# Nanobody mutations against a Thermoplasma PepSY domain

A binding site spread across β-strands and their adjoining loops poses a mixed chemical problem. On this PepSY domain-containing protein from Thermoplasma, nonpolar side chains lie among charged and polar ones, and a binder has to cover the former without stranding the latter away from water.

Target sequence: MERDEAISKITDDLKKRYSDLKFIGADSLKHDDTLKEYSIIVKYKVRNEDRATVYYFDESGKILRHFNL

Starting nanobody (VHH): QVQLVESGGGSVQAGGSLRLSCAASGNTSRIGTMGWFRQGPGKEREGVASILRTFGYPYYTDSVKGRFTISQDNAKNTIYLQMNSLKPEDTAMYFCAGTLPGLHGGLDVAFYVYWGRGTQVTVSS

Here is the predicted structure of the unmutated complex.
Amino acid sequence: MERDEAISKITDDLKKRYSDLKFIGADSLKHDDTLKEYSIIVKYKVRNEDRATVYYFDESGKILRHFNL
Amino acid sequence: QVQLVESGGGSVQAGGSLRLSCAASGNTSRIGTMGWFRQGPGKEREGVASILRTFGYPYYTDSVKGRFTISQDNAKNTIYLQMNSLKPEDTAMYFCAGTLPGLHGGLDVAFYVYWGRGTQVTVSS
Repeated sequence: MERDEAISKITDDLKKRYSDLKFIGADSLKHDDTLKEYSIIVKYKVRNEDRATVYYFDESGKILRHFNL
Repeated sequence: QVQLVESGGGSVQAGGSLRLSCAASGNTSRIGTMGWFRQGPGKEREGVASILRTFGYPYYTDSVKGRFTISQDNAKNTIYLQMNSLKPEDTAMYFCAGTLPGLHGGLDVAFYVYWGRGTQVTVSS
């Protein structure tokens, strides 16, 4: 999975929940060899409030879970 | 087999400082988020600060913001809590804790499965 692919999937997922989303940026894509998962933090605004969320993906690029930071 | 060992507790006067350390040993790849929890007499255990180790992302409860700083040294598998401007209400047993991998955890005690035995912090007026 590539970083740009992850950001695109996360942006699509966030836009399903927030109509007023403004994407700000993301950290490096990380891989965990034990879990066989990718993870990345994205930063964005909703209703002019800064937010950060960590997303987790399986190795096929399917979103597994996410947590607001 | 994960072990968390706290150190650095003690007694100080109000306004003083202490630095807590928590060294993780064993299979540390099985630890996700690490953090500090505290429990005062007759109170429930509450989250103080945590750090998402993969990203170095810190989180603090409101009552310690600006006074406490969580940090990590990944080479030593250790997290720290620098506690400044201590108040009597900070008196508690402080526990180091960790989640399973792939969890954020935040300050929610329910996500934490690895626990140290605690180190006492006593702040006198």

Numbering runs sequentially along each chain, without an antibody numbering scheme. Target residues are labelled as such, and all others belong to the nanobody. Each round mutates the parent, meaning the best design so far. All structures and outcomes here are computed, and none has been tested at the bench.

## Round 1: Arg30Thr, Phe55Ala, Tyr57Ser, His104Asp

Threonine goes in place of Arg30, alanine in place of Phe55, serine in place of Tyr57 and aspartate in place of His104. In CDR1, Arg30 only grazes target Thr34. In CDR2, Phe55 covers target Asp27, Lys30, Ser39, Ile40, Ile41 and Val54, and Tyr57 touches target Leu69. In CDR3, His104 meets target Phe67 and Leu69. Is the binder improved by these mutations?

Prediction: It appears not; binding worsens, and the parent stays.

The variant has no reliable placement on the target. Removing three contacting rings probably costs too much surface, though no single mutation can be blamed.

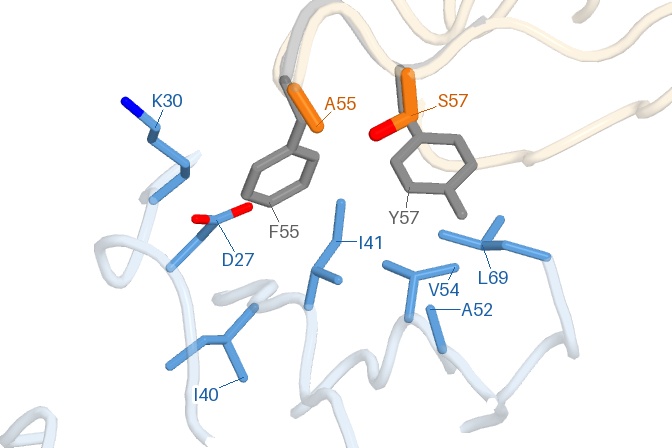
Phe55Ala and Tyr57Ser laid onto the parent's pose near target Lys30, Ile41 and Leu69, with old side chains gray, new ones orange and target residues blue. Each close-up shows one of several predicted models, with close polar atoms joined by dashes; the description keeps to bonds found in a majority of the models.

## Round 2: Phe55His

Histidine goes in place of Phe55, whose contacts include polar target Asp27 and Ser39 as well as nonpolar target Ile41. Does this leave affinity intact?

Prediction: No, affinity actually increases, and this variant becomes the parent.

His55 hydrogen-bonds to target Asp27 and Ser39 and keeps phenylalanine's other contacts except target Val54. Thr54 loosens its hold on target Lys30. A compact ring with polar nitrogens seems to suit this partly polar patch.

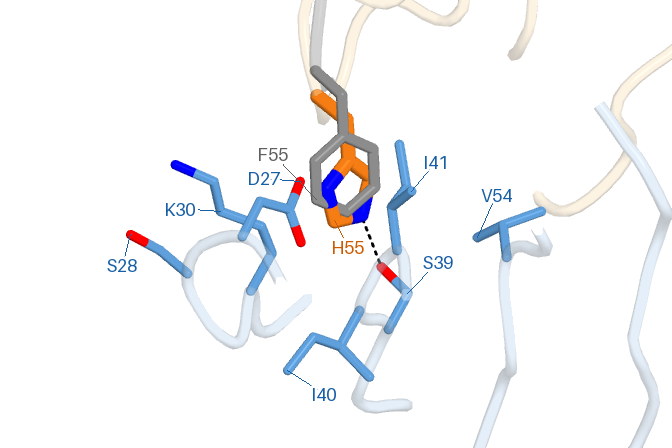
Phe55His among target Asp27, Lys30, Ser39 and Ile41.

## Round 3: Thr54Leu, Pro101Arg

Leucine goes in place of Thr54 in CDR2, which now just brushes target Lys30 and Ser39. Arginine goes in place of Pro101 in CDR3, which rests on target Leu35. Is this variant predicted to be the better binder?

Prediction: Yes, it ranks higher, and both mutations carry forward.

Leu54 lies against target Lys30, while Arg101 forms a salt bridge with target Asp32 and touches target Thr34 and Leu35. These gains apparently outweigh His55 losing target Asp27 and Tyr57 losing target Ala52, though this round cannot divide the credit.

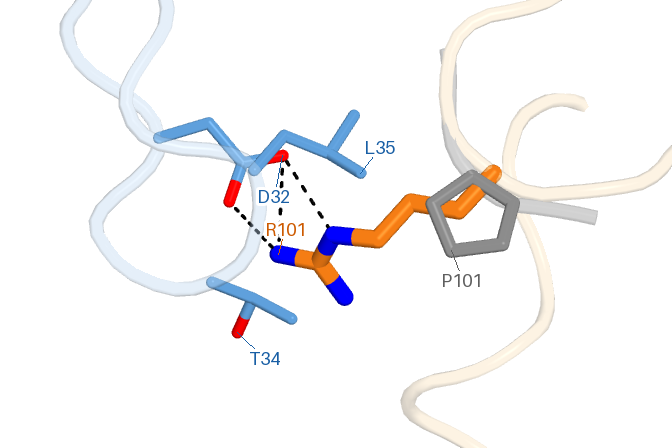
Pro101Arg beside target Asp32, Thr34 and Leu35.

## Round 4: Leu52Pro

Proline goes in place of Leu52, a CDR2 residue that sits against target Val54. Is the binder improved by proline here?

Prediction: It appears not; binding worsens sharply, and the parent stays.

Pro52 makes no lasting target contact. Tyr57 trades target Leu69 for contact and a hydrogen bond with target Lys43, and His104 trades target Phe67 for target Val54. Proline's short reach and constrained backbone may disturb how both loops are seated.

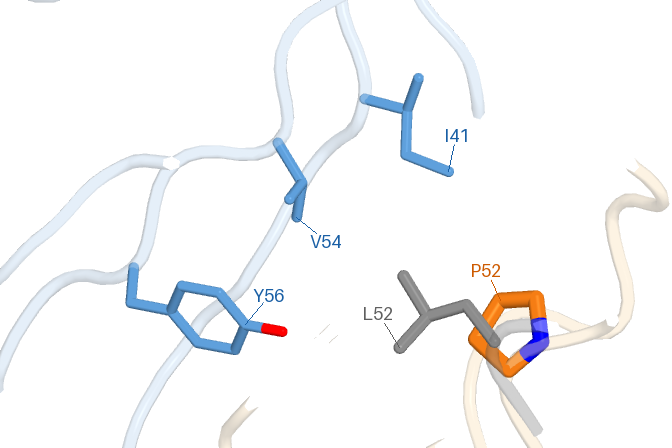
Leu52Pro near target Ile41, Val54 and Tyr56.

## Round 5: Leu54Met

Methionine goes in place of Leu54, which leans on target Lys30. Does this leave affinity intact?

Prediction: Yes, affinity is essentially intact. With no clear gain, leucine stays.

Met54 keeps target Lys30 and also reaches target Asp32. Either nonpolar chain can presumably cover lysine's hydrocarbon stem, while methionine offers little to a carboxylate.

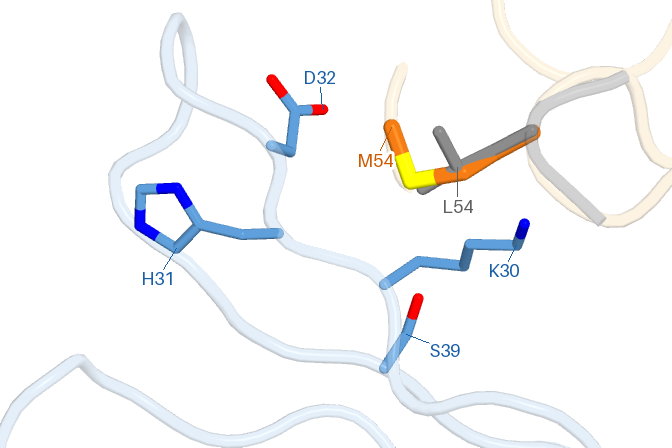
Leu54Met beside target Lys30 and Asp32.

## Round 6: His55Tyr, Gly102Met, Leu103Met, His104Met

Tyrosine goes in place of His55, and methionine in place of Gly102, Leu103 and His104 in CDR3. His55 hydrogen-bonds to target Ser39, as the Gly102 backbone does to target Arg65. Leu103 touches target Phe67, and His104 touches target Phe67 and Leu69. Is this variant predicted to be the better binder?

Prediction: No, it is far worse, and the parent stays.

No dependable binding arrangement emerges. Tyrosine may crowd its site, or losing glycine may distort CDR3, but these possibilities cannot be separated.

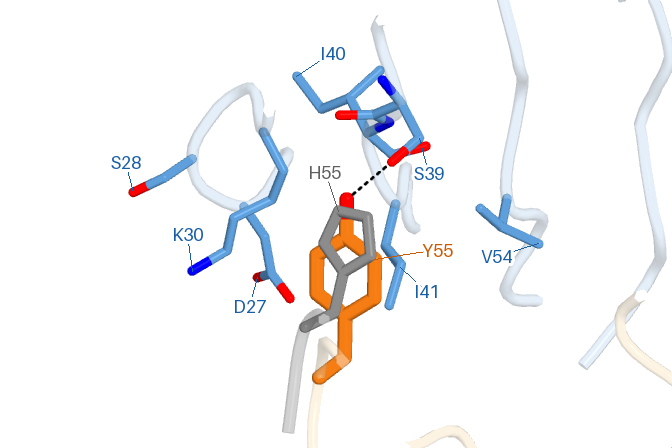
His55Tyr near target Lys30, Ser39 and Ile41.

## Round 7: Leu54Val, His55Phe, Gly102Ser, Val113Met

Valine goes in place of Leu54, phenylalanine in place of His55, serine in place of Gly102 and methionine in place of Val113. The first three positions engage target Lys30, Ser39 and Arg65, respectively, while Val113 in CDR3 has no regular target partner. Is the binder improved by this combination?

Prediction: It appears not; binding is much weaker, and the parent stays.

The docking is again uncertain. Phe55 is accommodated in the starting design, so it is unlikely to be the whole explanation. Both this round and round 6 replace Gly102, which makes that change a suspect without isolating it.

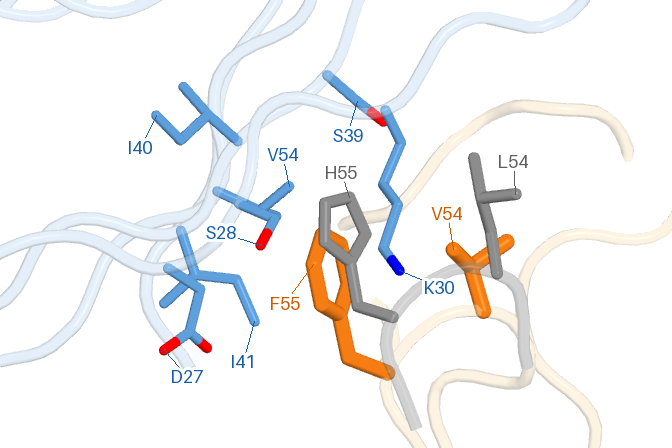
His55Phe and Leu54Val near target Lys30, Ser39 and Ile41.

## Round 8: Tyr57Phe, Arg101Met

Phenylalanine goes in place of Tyr57, which touches target Ile41 and Leu69. Methionine goes in place of Arg101, the salt-bridge partner of target Asp32. Do these mutations leave affinity intact?

Prediction: No, affinity drops, and the parent stays.

Both new residues keep the nonpolar contacts, and His55 regains its hydrogen bond to target Asp27, but the salt bridge disappears. That loss is a plausible cause, although tyrosine's missing hydroxyl could also matter.

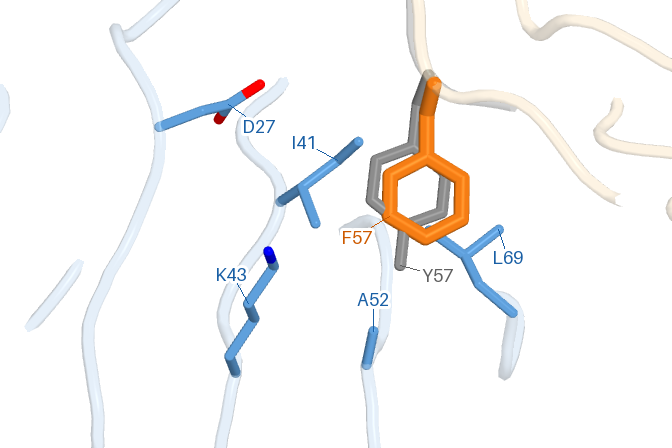
Tyr57Phe beside target Ile41 and Leu69.

## Round 9: Tyr57Leu

Leucine goes in place of Tyr57, whose ring spans target Ile41 and Leu69. Is the leucine variant predicted to be the better binder?

Prediction: No, it ranks far lower, and tyrosine stays.

Leu57 touches target Asp27 and Ile41 but misses target Leu69. Elsewhere, His55 hydrogen-bonds to target Asp27, His104 reaches target Val54, and Phe111 reaches target Phe67, without making up the loss. Spanning both nonpolar partners seems to take a ring's reach.

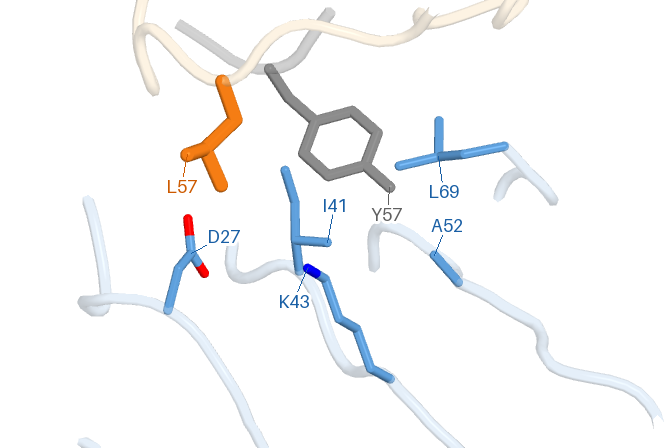
Tyr57Leu among target Asp27, Ile41 and Leu69.

## Round 10: Arg101Phe

Phenylalanine goes in place of Arg101, which contacts target Asp32, Thr34 and Leu35. Is the binder improved by an aromatic ring here?

Prediction: It appears not; binding worsens, and arginine stays.

Phe101 retains only target Leu35. Designs with proline, methionine or phenylalanine here all rank below their arginine counterparts, and this single mutation supports the inference that pairing with target Asp32 matters.

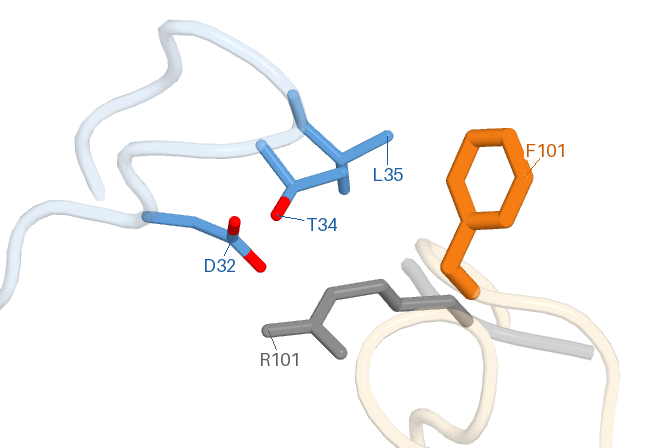
Arg101Phe beside target Asp32, Thr34 and Leu35.

## Round 11: His55Arg

Arginine goes in place of His55, which hydrogen-bonds to target Ser39 and nestles against target Lys30, Ile40 and Ile41. Does this leave affinity intact?

Prediction: No, affinity drops steeply, and histidine stays.

The complex cannot be modelled with confidence. Arginine may be too long for this site, and its charge may repel target Lys30.

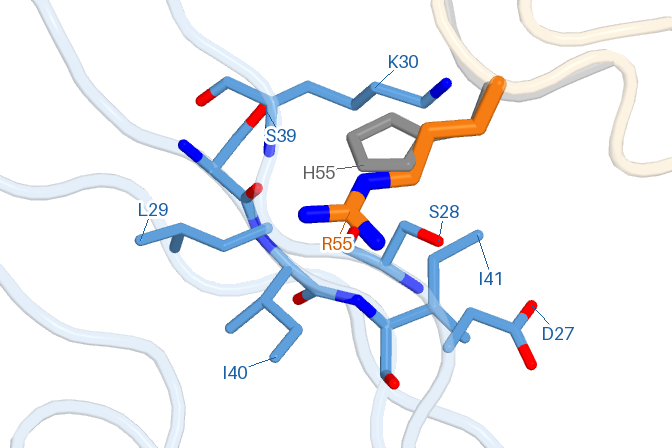
His55Arg laid onto the parent's pose near target Asp27, Lys30 and Ser39.

## Round 12: His104Tyr

Tyrosine goes in place of His104, which lies against target Phe67 and Leu69. Is the tyrosine variant predicted to be the better binder?

Prediction: Yes, by a wide margin, and it becomes the parent.

Tyr104 has the same partners, and Tyr59 loses contact with target Leu69, so the gain is not a matter of new partners. The larger ring probably covers this hydrophobic patch more fully.

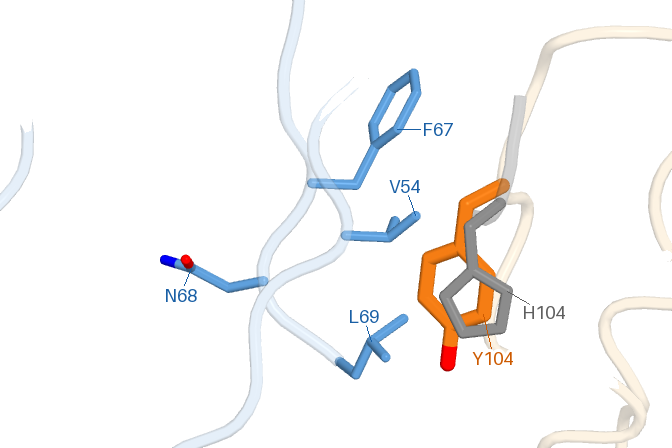
His104Tyr beside target Phe67 and Leu69.

## Round 13: Leu100Pro

Proline goes in place of Leu100, a CDR3 residue with no persistent target contact. Is the binder improved by this mutation?

Prediction: It appears not; little changes, and the parent stays.

Pro100 also stays clear of the target, and the loop seems to tolerate its stiffer backbone.

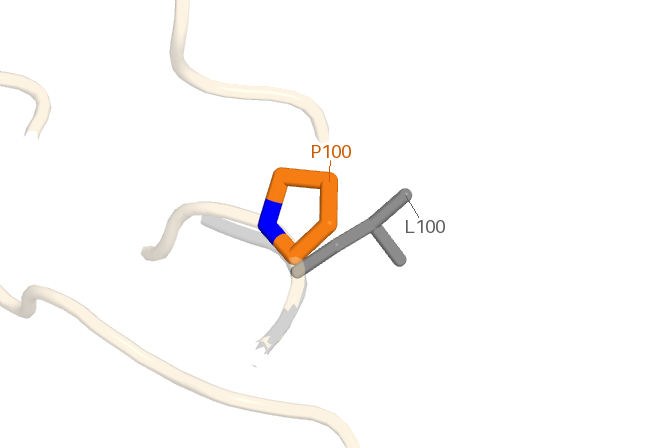
Leu100Pro, with no target residue close enough to draw.

## Round 14: Tyr57His, Tyr104His

Histidine goes in place of both Tyr57, which touches target Ile41 and Leu69, and Tyr104, which touches target Phe67 and Leu69. Do these mutations leave affinity intact?

Prediction: No, affinity falls greatly, and both tyrosines stay.

The histidines keep those partners, and Tyr59 returns to target Leu69. Smaller, more polar rings probably cover these nonpolar residues less well. Undoing round 12 could explain the drop by itself, so the effect of His57 is unresolved.

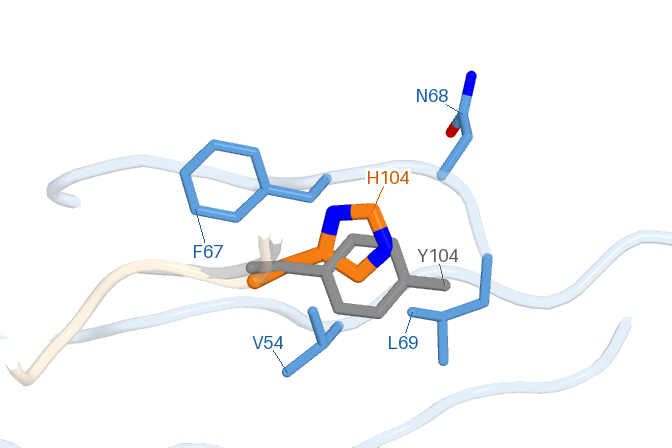
Tyr104His near target Val54, Phe67 and Leu69.

## Round 15: Arg30Ser, Thr99Ser, Leu100Pro, Phe111Leu

Serine goes in place of Arg30 in CDR1. In CDR3, serine goes in place of Thr99, proline in place of Leu100 and leucine in place of Phe111. None of the old residues consistently touches the target. Is this variant predicted to be the better binder?

Prediction: Yes, it ranks higher, and all four mutations carry forward.

The new residues also stay off the target, but Leu103 picks up contact with target Phe67, as in earlier designs. A subtle adjustment of CDR3 is possible, though the contacts hardly explain the gain. Pro100 alone makes little difference, and the other mutations are not tested singly.

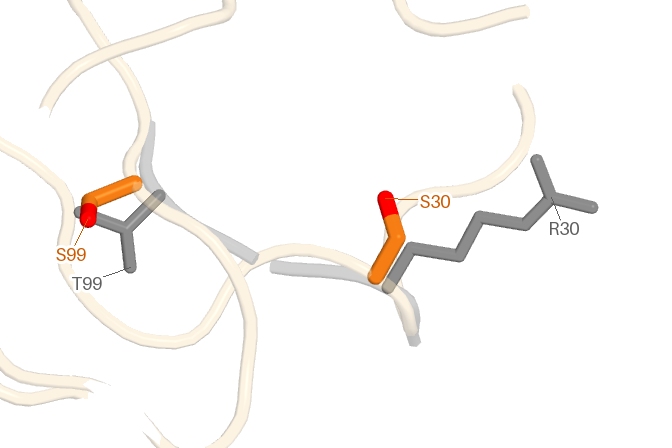
Arg30Ser and Thr99Ser, with no target residue close enough to draw.

## Round 16: Tyr104Arg

Arginine goes in place of Tyr104, which covers target Phe67 and Leu69. Is the binder improved by arginine here?

Prediction: It appears not; binding worsens, and tyrosine stays.

Arg104 keeps target Phe67 but loses target Leu69, and Leu103 slips off target Phe67. A flexible, charged chain seems a poorer cover for this patch than a broad ring.

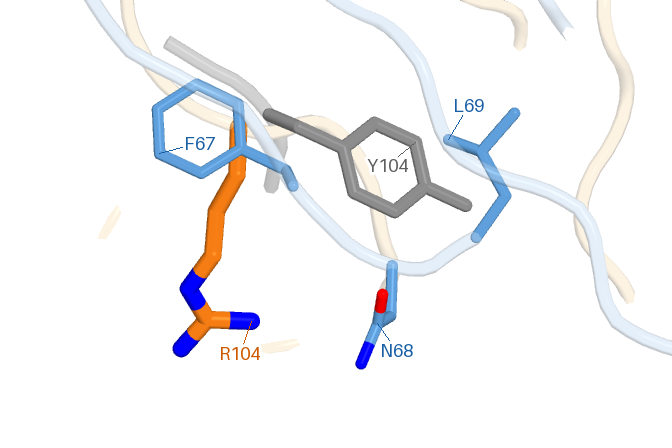
Tyr104Arg near target Phe67, Asn68 and Leu69.

## The resulting design

The best design is the round 15 variant: QVQLVESGGGSVQAGGSLRLSCAASGNTSSIGTMGWFRQGPGKEREGVASILRLHGYPYYTDSVKGRFTISQDNAKNTIYLQMNSLKPEDTAMYFCAGSPRGLYGGLDVALYVYWGRGTQVTVSS

It carries Ser30, Leu54, His55, Ser99, Pro100, Arg101, Tyr104 and Leu111. It is predicted to bind far better than the starting nanobody, with a confidently modelled interface.

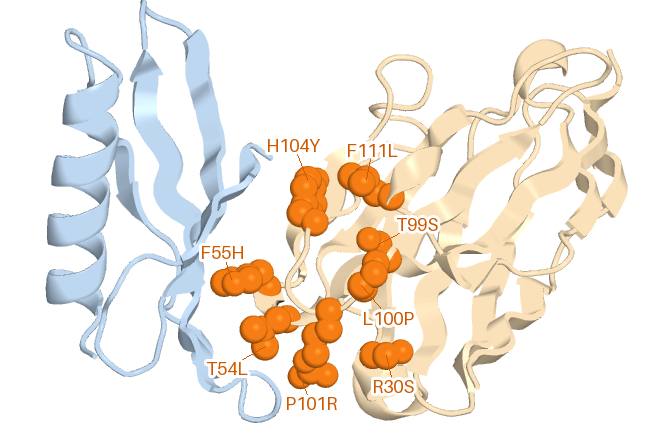
The whole final complex, with the target pale blue, the binder pale orange and side chains that differ from the start as orange spheres.

## What this target wants from a binder

The predictions favor an interface carried by CDR2 and CDR3, with broad rings over the nonpolar surface. Tyr104 covers target Phe67 and Leu69, assisted by Leu103 on target Phe67, while Tyr57 spans target Ile41 and Leu69. Leu52 meets target Val54, and either leucine or methionine at 54 lies along target Lys30.

At the polar spots, they favor matched partners: compact His55 hydrogen-bonding to target Ser39, and Arg101 pairing with target Asp32. Gly102, whose backbone bonds to target Arg65, seems prudent to keep, though it is never mutated alone.

They disfavor proline at 52, arginine at 55, leucine at 57, uncharged nonpolar residues at 101, and histidine or arginine at 104. The same chemistry can fare differently across this site: histidine is favored beside the target's serine, and arginine beside its aspartate, but neither is predicted to match tyrosine on the hydrophobic patch.